# Tuning a nanobody against a lipid-binding hydrolase

The target, a lipid-binding hydrolase from Dyadobacter chenwenxiniae: MKKYLLFSMLMLILGGCEKDNLPDKMPEVYVYANVNGEKFRYEGEEDYFAENKPWVPQFQLGAFLSDFEGLAFSTEDALSGKSQTLKINSATFSDSRYTEYSSGDYSNAGKPTNGKCTITHADNYVVEGTFYFDVYDEDGYGNKKLSIKDGRFRVKYN

The starting nanobody: QVQLVESGGGLVQAGGSLRLSCAASGRTSSIEATGWFRQAPGKEREFVAVVRFISGSTDYAHSVKGRFTISRDNAKNTVYLQMNSLKPEDTAVYYCAVRLNEGDVNMRIYWGQGTQVTVSS

Co-folded model of the target and the binder:
């Protein structure tokens, strides 16, 4: 049985997730992306998950705009504690009309994400990085592709 | 993986009550939330209610708050929607949906086939 790591609150570290047009006040936790030309913006404290699982190995990230709307992905390897680029093994996205898009994974022969997650900062408390991936309709088998681009995040492990 | 079976729909007069059931089977230990949605003819599917498994918290669409109650019975893997003071505008196909933490991806959504609710004036 796997356990969550318990983290105490720490002062935010904004390094490694910088863009030219960053706002004056960055949220402590965020997940941003461009989904087929539309912005995805998660800025919250509780409606996300971020778990590093060295024993699998994998890193998992997800953020929910509502209980049935959000995005999530997992990587083929775990975080190393250094900057690194990881292949995204599987991903899902559910839009504001509750249409689900997904990819194949280890147990399902759906279409690949062709995605990567690049870690720009990782310590015992927070992880920051970028990502992109593709997902498809019909449980990852369909021909309607949805491209998630310009993904950026800063999250606390939970 | 997970199968959902809705029941309890039917025809009822305005002001009446119905209780919908959403019975889940299969790999139910990963369910993190169960929701009810509805779709009236010619309209978009809309959120009705949700119960979250870890926190136990619930939430409702404004149009049903105070009239509908979502609850769960973990022993039966079943979520209920008690609908009181029904109005003709509540007429729709009602769907349940679950969000799961499953496999390599922590977000999967499964939908039931729906049950018809018709409220006559």
């Amino acid at each position: 049985m796997k356990k969550y790591l318990l983290f105490s609150m720490l002062m935010l570290i904004l390094g490694g997730c910088e863009k030219d047009n960053l706002p004056d006040k960055m949220p402590e936790v965020y997940v941003y992306a461009n989904v087929n030309g539309e912005k995805f913006r998660y800025e919250g404290e509780e409606d996300y998950f971020a778990e590093n699982k060295p024993w699998v190995p994998q890193f998992q990230l997800g953020a929910f705009l509502s209980d049935f709307e959000g995005l999530a992905f997992s990587t083929e390897d775990a975080l190393s504690g250094k900057s690194q680029t990881l292949k995204i093994n599987s991903a899902t996205f559910s839009d504001s009309r509750y249409t689900e898009y997904s990819s194949g994974d280890y147990s399902n022969a759906g279409k690949p994400t062709n995605g990567k997650c690049t870690i720009t900062h990782a310590d015992n408390y927070v992880v920051e990085g970028t990502f992109y991936f593709d997902v498809y309709d019909e449980d990852g088998y369909g021909n309607k592709k949805l491209s998630i681009k310009d993904g950026r995040f800063r999250v606390k492990y939970n | 993986q997970v199968q959902l079976v809705e029941s309890g729909g039917g025809l009822v007069q305005a002001g009446g009550s119905l209780r919908l059931s959403c019975a889940a089977s299969g790999r139910t230990s990963s369910i993190e939330a169960t929701g009810w949605f509805r779709q009236a003819p010619g309209k978009e599917r809309e959120f009705v209610a949700v119960v979250r498994f870890i926190s136990g918290s619930t939430d409702y669409a404004h149009s049903v708050k105070g009239r509908f109650t979502i609850s769960r019975d973990n022993a039966k893997n079943t979520v209920y929607l008690q609908m009181n003071s029904l109005k003709p505008e509540d007429t729709a196909v009602y769907y349940c949906a679950v969000r799961l933490n499953e496999g390599d991806v922590n977000m999967r959504i499964y939908w039931g086939q729906g049950t018809q609710v018709t409220v006559s004036s």

The target site spans strands and loops, with aromatic residues (Phe49, Phe64, Phe68, Tyr98) among acidic ones (Asp47, Glu51, Asp67, Asp139). Every structure and binding verdict here comes from computation, not measurement.

Numbering is sequential along each chain rather than by antibody convention. Each round mutates the working design, the best nanobody so far.

## Round 1: Val105Ala, Met107Phe

Problem: Val105 grazes target Ser90 to Thr92, while Met107 lies against a target patch including Phe64 and Phe93. Would I regret ordering these CDR3 mutations?

Solution: No, predicted binding improves, and both are kept. Ala105 meets target Phe49 and Gln60, while Phe107 retains methionine's contacts and adds target Ala72 and Ser94. Better packing by either could explain the gain.

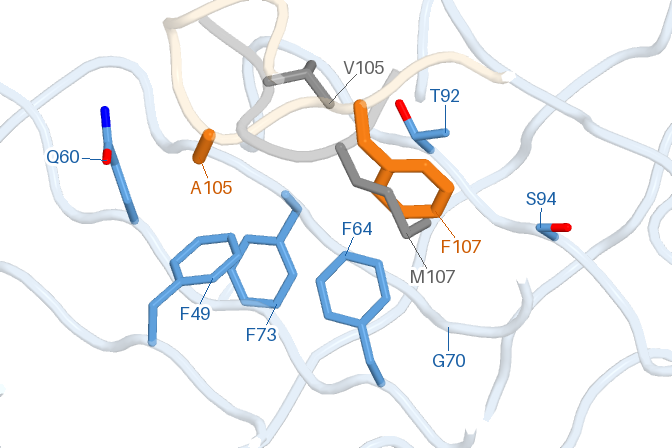
Met107Phe and Val105Ala, with old side chains gray, new ones orange, and target residues including Phe49 and Phe64 blue. Here and below, any dashes link polar atoms that lie close in one sampled model; the text counts only contacts that most of the models share.

## Round 2: Arg99Leu, Ile109Leu

Problem: Arg99 touches target Phe64 and Phe68 and hydrogen-bonds to the target's Asp67 backbone. Ile109 contacts target Phe68 and Glu100. Would two leucines leave binding unaffected?

Solution: No, predicted binding drops sharply. No reliable pose emerges, but leucine's inability to make arginine's hydrogen bond may contribute.

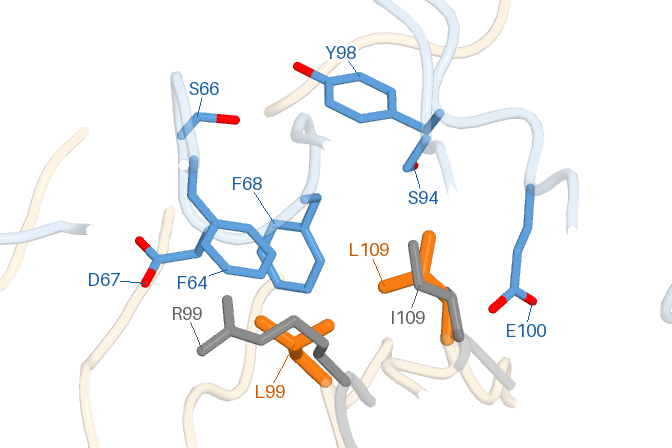
Arg99Leu and Ile109Leu beside target Phe64, Asp67 and Phe68.

## Round 3: Ser57Arg, Asn106Asp, Ile109Thr

Problem: Ser57 has no steady partner, Asn106 hydrogen-bonds to target Ser90 and Thr92, and Ile109 rests on target Phe68. Should these mutations enhance or reduce affinity?

Solution: They are expected to reduce it. Arg57 finds no partner and Thr109 keeps isoleucine's contacts, but Asp106 loses both hydrogen bonds and binder Phe107 sheds some packing. Added negative charge may suit this acidic surface poorly.

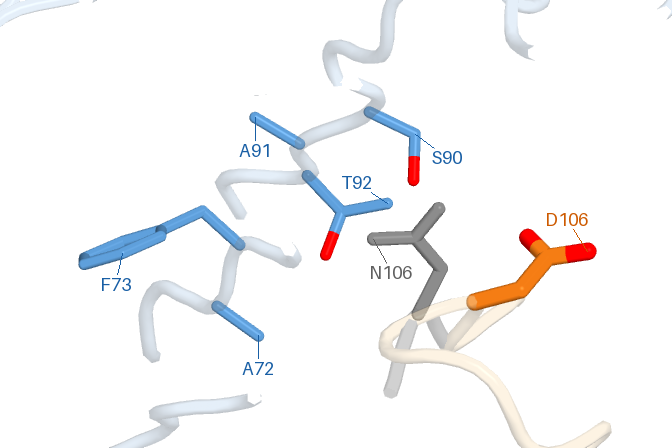
Asn106Asp beside target Ser90, Ala91 and Thr92.

## Round 4: Asp104Glu, Ile109Lys

Problem: Asp104 hydrogen-bonds to target Gln58, Ser74, Asn89 and Ser90, and Ile109 touches target Phe68. At your best estimate, do these mutations strengthen, weaken or preserve binding?

Solution: They weaken it greatly, by this prediction, leaving no dependable pose. Glutamate may overreach the polar network, or lysine may put charge where a hydrophobic group fits.

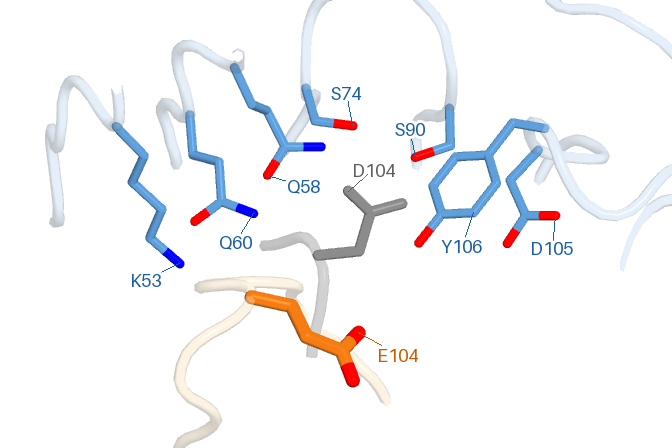
Asp104Glu beside target Gln58, Ser74 and Ser90.

## Round 5: Asp59Tyr, Asn106Tyr

Problem: Asp59 lacks a steady contact, while Asn106 bonds to target Ser90 and Thr92. Are two tyrosines an order I'd regret?

Solution: Probably; predicted binding gets worse. Tyr59 stays unengaged, and Tyr106 exchanges asparagine's hydrogen bonds for bonding to the target's Ser103 backbone, possibly a poor trade.

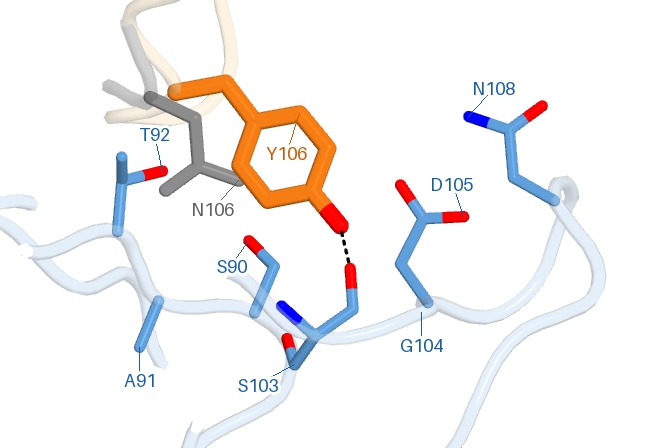
Asn106Tyr beside target Ser90, Thr92 and Ser103.

## Round 6: Arg52Tyr, Asn101Leu

Problem: Arg52 in CDR2 forms a salt bridge with target Asp67, while Asn101 has no lasting contact. Is it true that replacing them makes no difference?

Solution: No, computed binding falls steeply, and the pose is uncertain. Losing the salt bridge is the likelier cause, since tyrosine is neutral.

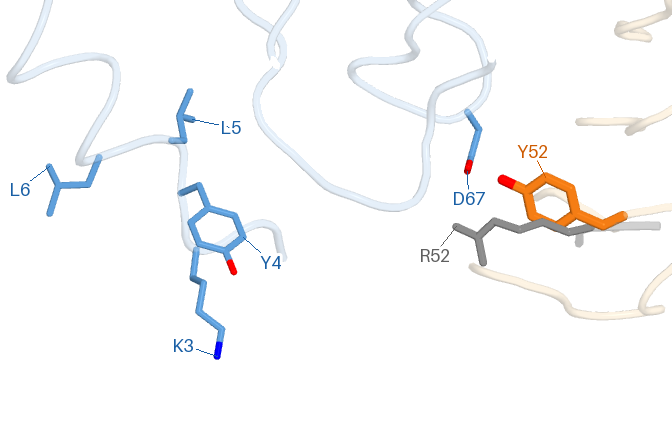
Arg52Tyr beside target Tyr4 and Asp67.

## Round 7: Val50Arg, Val98Asn

Problem: Val50 sits against target Asp67, and Val98 brushes target Phe68. Is this pair expected to raise or lower affinity?

Solution: It is expected to lower it, although Arg50 gains a salt bridge to target Asp67, and Arg52 to target Asp47. Binder Asn106 loses packing against target Ser90 and Ala91, but the contacts offer no clear explanation.

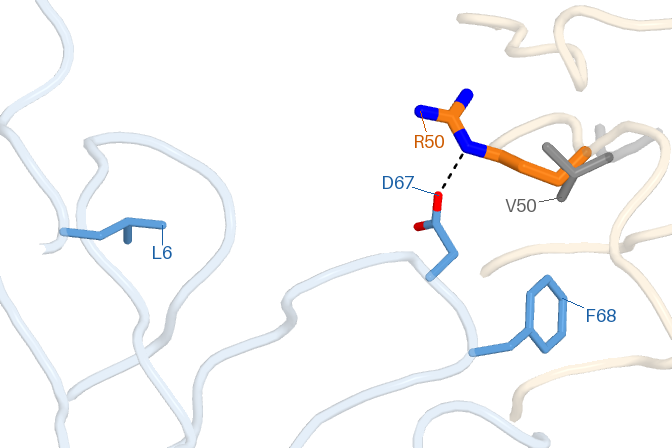
Val50Arg beside target Asp67 and Phe68.

## Round 8: Gly35Met, Arg99Val

Problem: Gly35 only just reaches target Phe68, while Arg99 holds the target's Asp67–Phe68 loop. Would you estimate stronger, weaker or unchanged binding?

Solution: Much weaker, as modelled, with no trustworthy pose. Valine lacks arginine's reach and side-chain hydrogen bonding, and methionine may crowd the loop.

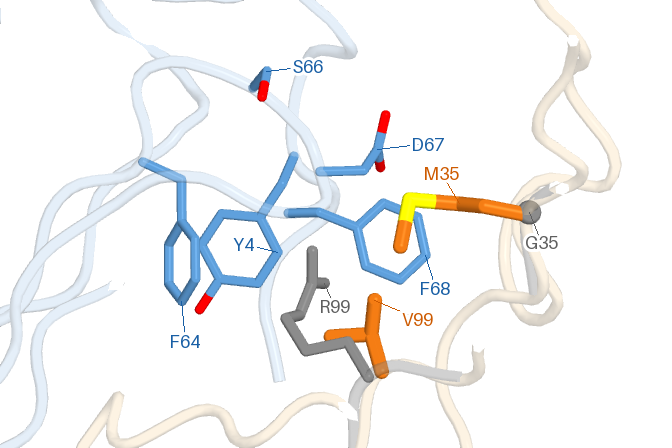
Arg99Val and Gly35Met, laid onto the earlier design's pose, beside target Asp67 and Phe68.

## Round 9: Arg99Lys, Ala105Ser, Ile109Met

Problem: Arg99 bonds to the target's Asp67 backbone, Ala105 meets target Phe49 and Gln60, and Ile109 touches target Phe68. Would I regret these swaps?

Solution: Probably; predicted binding gets far worse. Lys99 keeps the charge but loses the hydrogen bond, Ser105 makes only glancing contact, and Met109 retains isoleucine's partners. Charge alone may be insufficient at position 99.

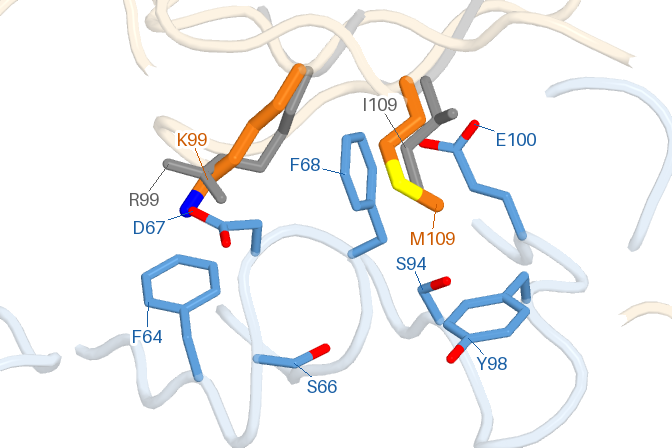
Arg99Lys and Ile109Met beside target Asp67, Phe68 and Glu100.

## Round 10: Ala33Val, Ala105Gly

Problem: Ala33 in CDR1 skims target Asp67 and Phe68, while Ala105 rests on target Phe49 and Gln60. Would binding be unaffected by these mutations?

Solution: No, predicted binding rises, and both join the working design. Val33 now presses against target Asp67 and Phe68, while Gly105 touches the target only lightly. Valine plausibly fills a gap, though glycine may also relax CDR3.

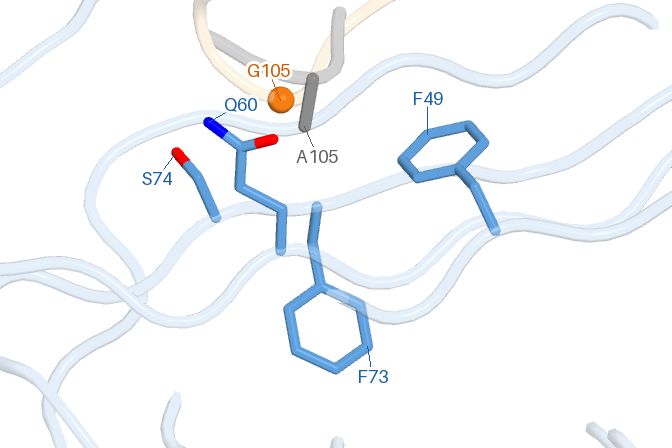
Ala105Gly beside target Phe49 and Gln60.

## Round 11: Asn106Arg, Phe107Gly, Arg108Lys

Problem: Asn106 bonds to target Ser90 and Thr92, Phe107 covers the patch around target Phe64, and Arg108 pairs with target Asp139. Is this set affinity-enhancing or affinity-reducing?

Solution: It is expected to be enhancing, and all three are kept. Arg106 lies against target Phe49, hydrogen-bonds to target Gln60 and forms a salt bridge with target Glu51, despite the target's positive Lys53 nearby. Gly107 gives up most packing, while Lys108 keeps the salt bridge and adds target Thr92 and Ser102. Binder Arg99 also pairs with target Asp47. Removing the ring may let CDR3 rearrange toward these charges.

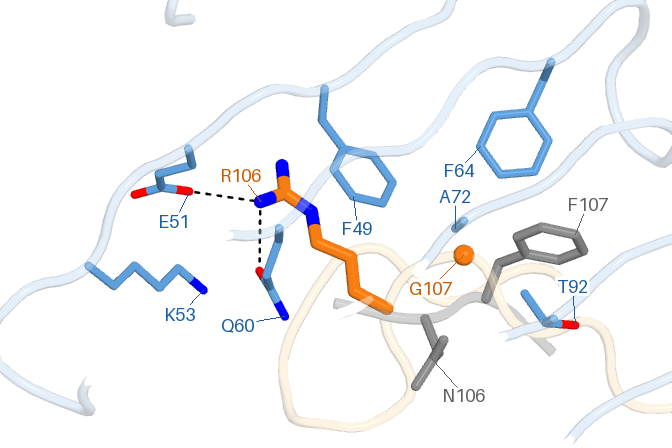
Asn106Arg and Phe107Gly beside target Phe49, Glu51 and Phe64.

## Round 12: Arg99Gly, Arg106Leu

Problem: Arg99 pairs with target Asp47, and Arg106 with target Glu51. By your estimate, does replacing them strengthen, weaken or preserve binding?

Solution: It weakens predicted binding severely, and no pose is convincing. The probable reason is that neither replacement can form a salt bridge.

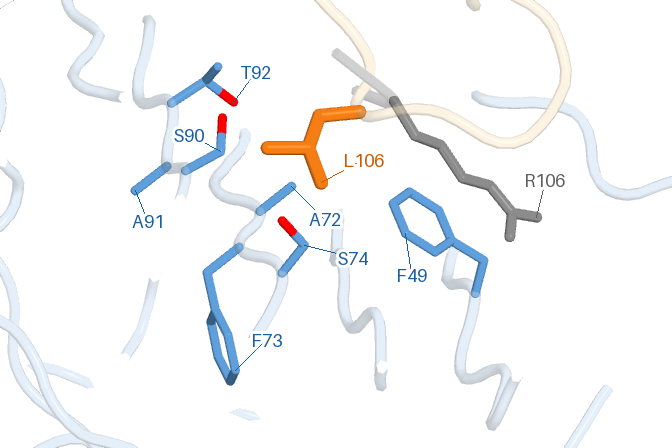
Arg106Leu beside target Phe49, Ala72 and Thr92.

## Round 13: Asp59Tyr, Gly103Phe, Lys108Arg

Problem: Asp59 has no steady partner, Gly103's backbone bonds to target Gln60, and Lys108 pairs with target Asp139. Would I be sorry I ordered this set?

Solution: Probably; predicted binding is much worse, with no reliable pose. Tyr59 and Arg108 have each appeared in designs that hold a pose, so suspicion falls on Phe103, which may distort the loop.

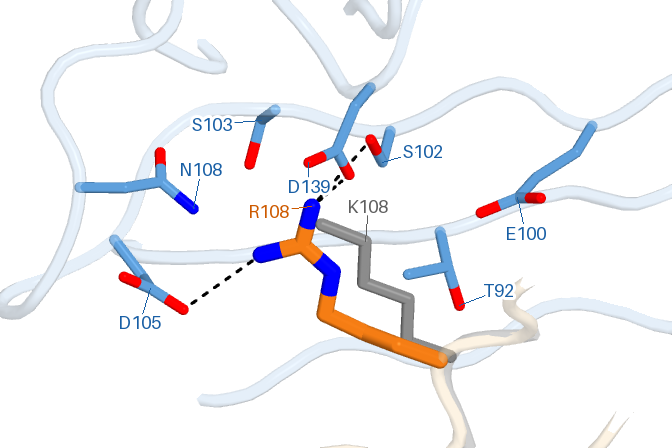
Lys108Arg beside target Thr92, Ser102 and Asp139.

## Round 14: Asp59Trp, Arg106Tyr

Problem: Asp59 remains unengaged, while Arg106 contacts target Phe49, Glu51 and Gln60. Is it true that aromatics here would leave binding unchanged?

Solution: No, computed binding drops heavily, and the pose is unresolved. Tyrosine's lack of positive charge is a plausible cause, though tryptophan's bulk may contribute.

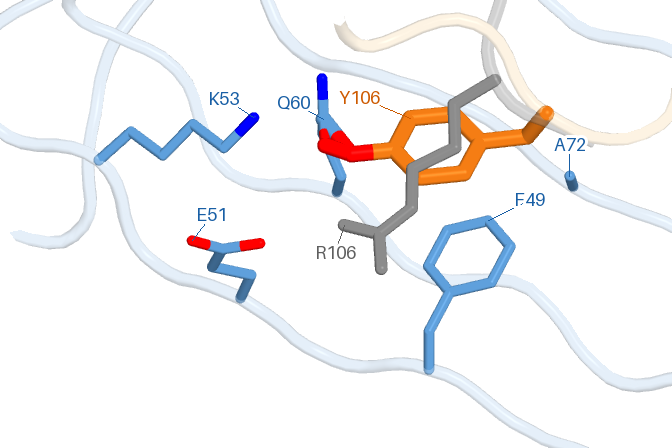
Arg106Tyr beside target Phe49, Glu51 and Gln60.

## Round 15: Gly35Asp, Asp59Arg, Ile109Val

Problem: Gly35 grazes target Phe68, Ile109 leans on that ring, and Asp59 has no lasting contact. Should this set enhance or reduce affinity?

Solution: It is expected to reduce it greatly. With no dependable pose, one guess is that Asp35 buries a charge beside the ring while the shorter Val109 covers less of it.

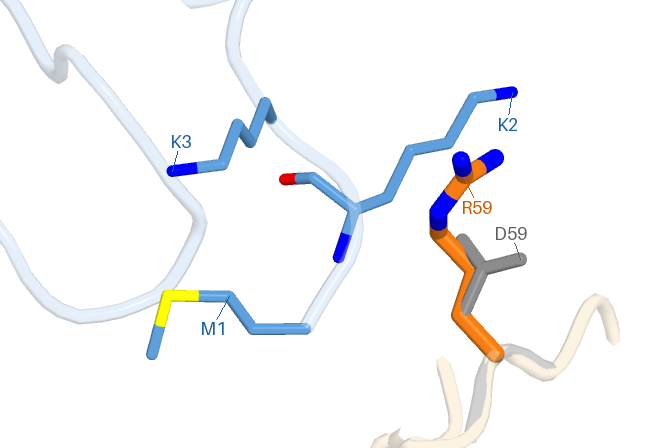
Asp59Arg, laid onto the earlier design's pose, beside target Met1, Lys2 and Lys3.

## The final design

The working design from round 11 is the best overall, with predicted binding far better than the start. It carries Ala33Val, Val105Gly, Asn106Arg, Met107Gly and Arg108Lys.

Its sequence: QVQLVESGGGLVQAGGSLRLSCAASGRTSSIEVTGWFRQAPGKEREFVAVVRFISGSTDYAHSVKGRFTISRDNAKNTVYLQMNSLKPEDTAVYYCAVRLNEGDGRGKIYWGQGTQVTVSS

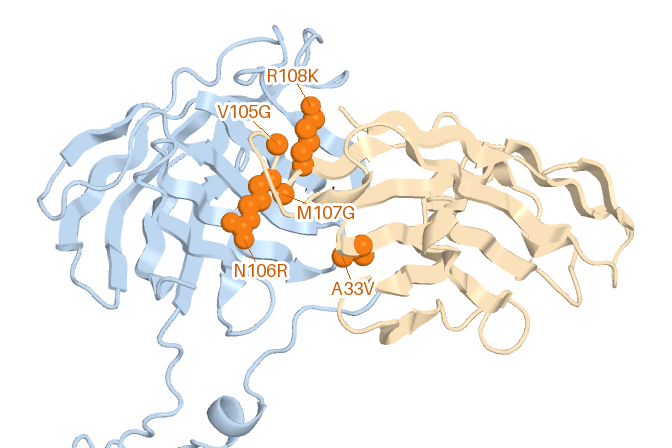
The final complex, with the target pale blue, the binder pale orange and side chains that differ from the start as orange spheres.

## What this target wants

The predictions favor compact hydrophobic side chains at binder positions 33, 50 and 109 around target Phe68, with framework Phe37 and Trp111 against target Tyr98. They also favor well-placed positive charges: binder Arg52, Arg99, Arg106 and Lys108 pair with target Asp67, Asp47, Glu51 and Asp139, respectively. In CDR3, short, polar Asp104 supplies hydrogen bonds, and glycines at 103, 105 and 107 may help the loop fit.

The predictions disfavor replacing Arg99, even with lysine, or Ile109, as well as enlarging Gly35 or removing the charge at 52 or 106. An extra salt bridge, as with Arg50, guarantees nothing. Because every round combines mutations, each single-position preference remains an inference.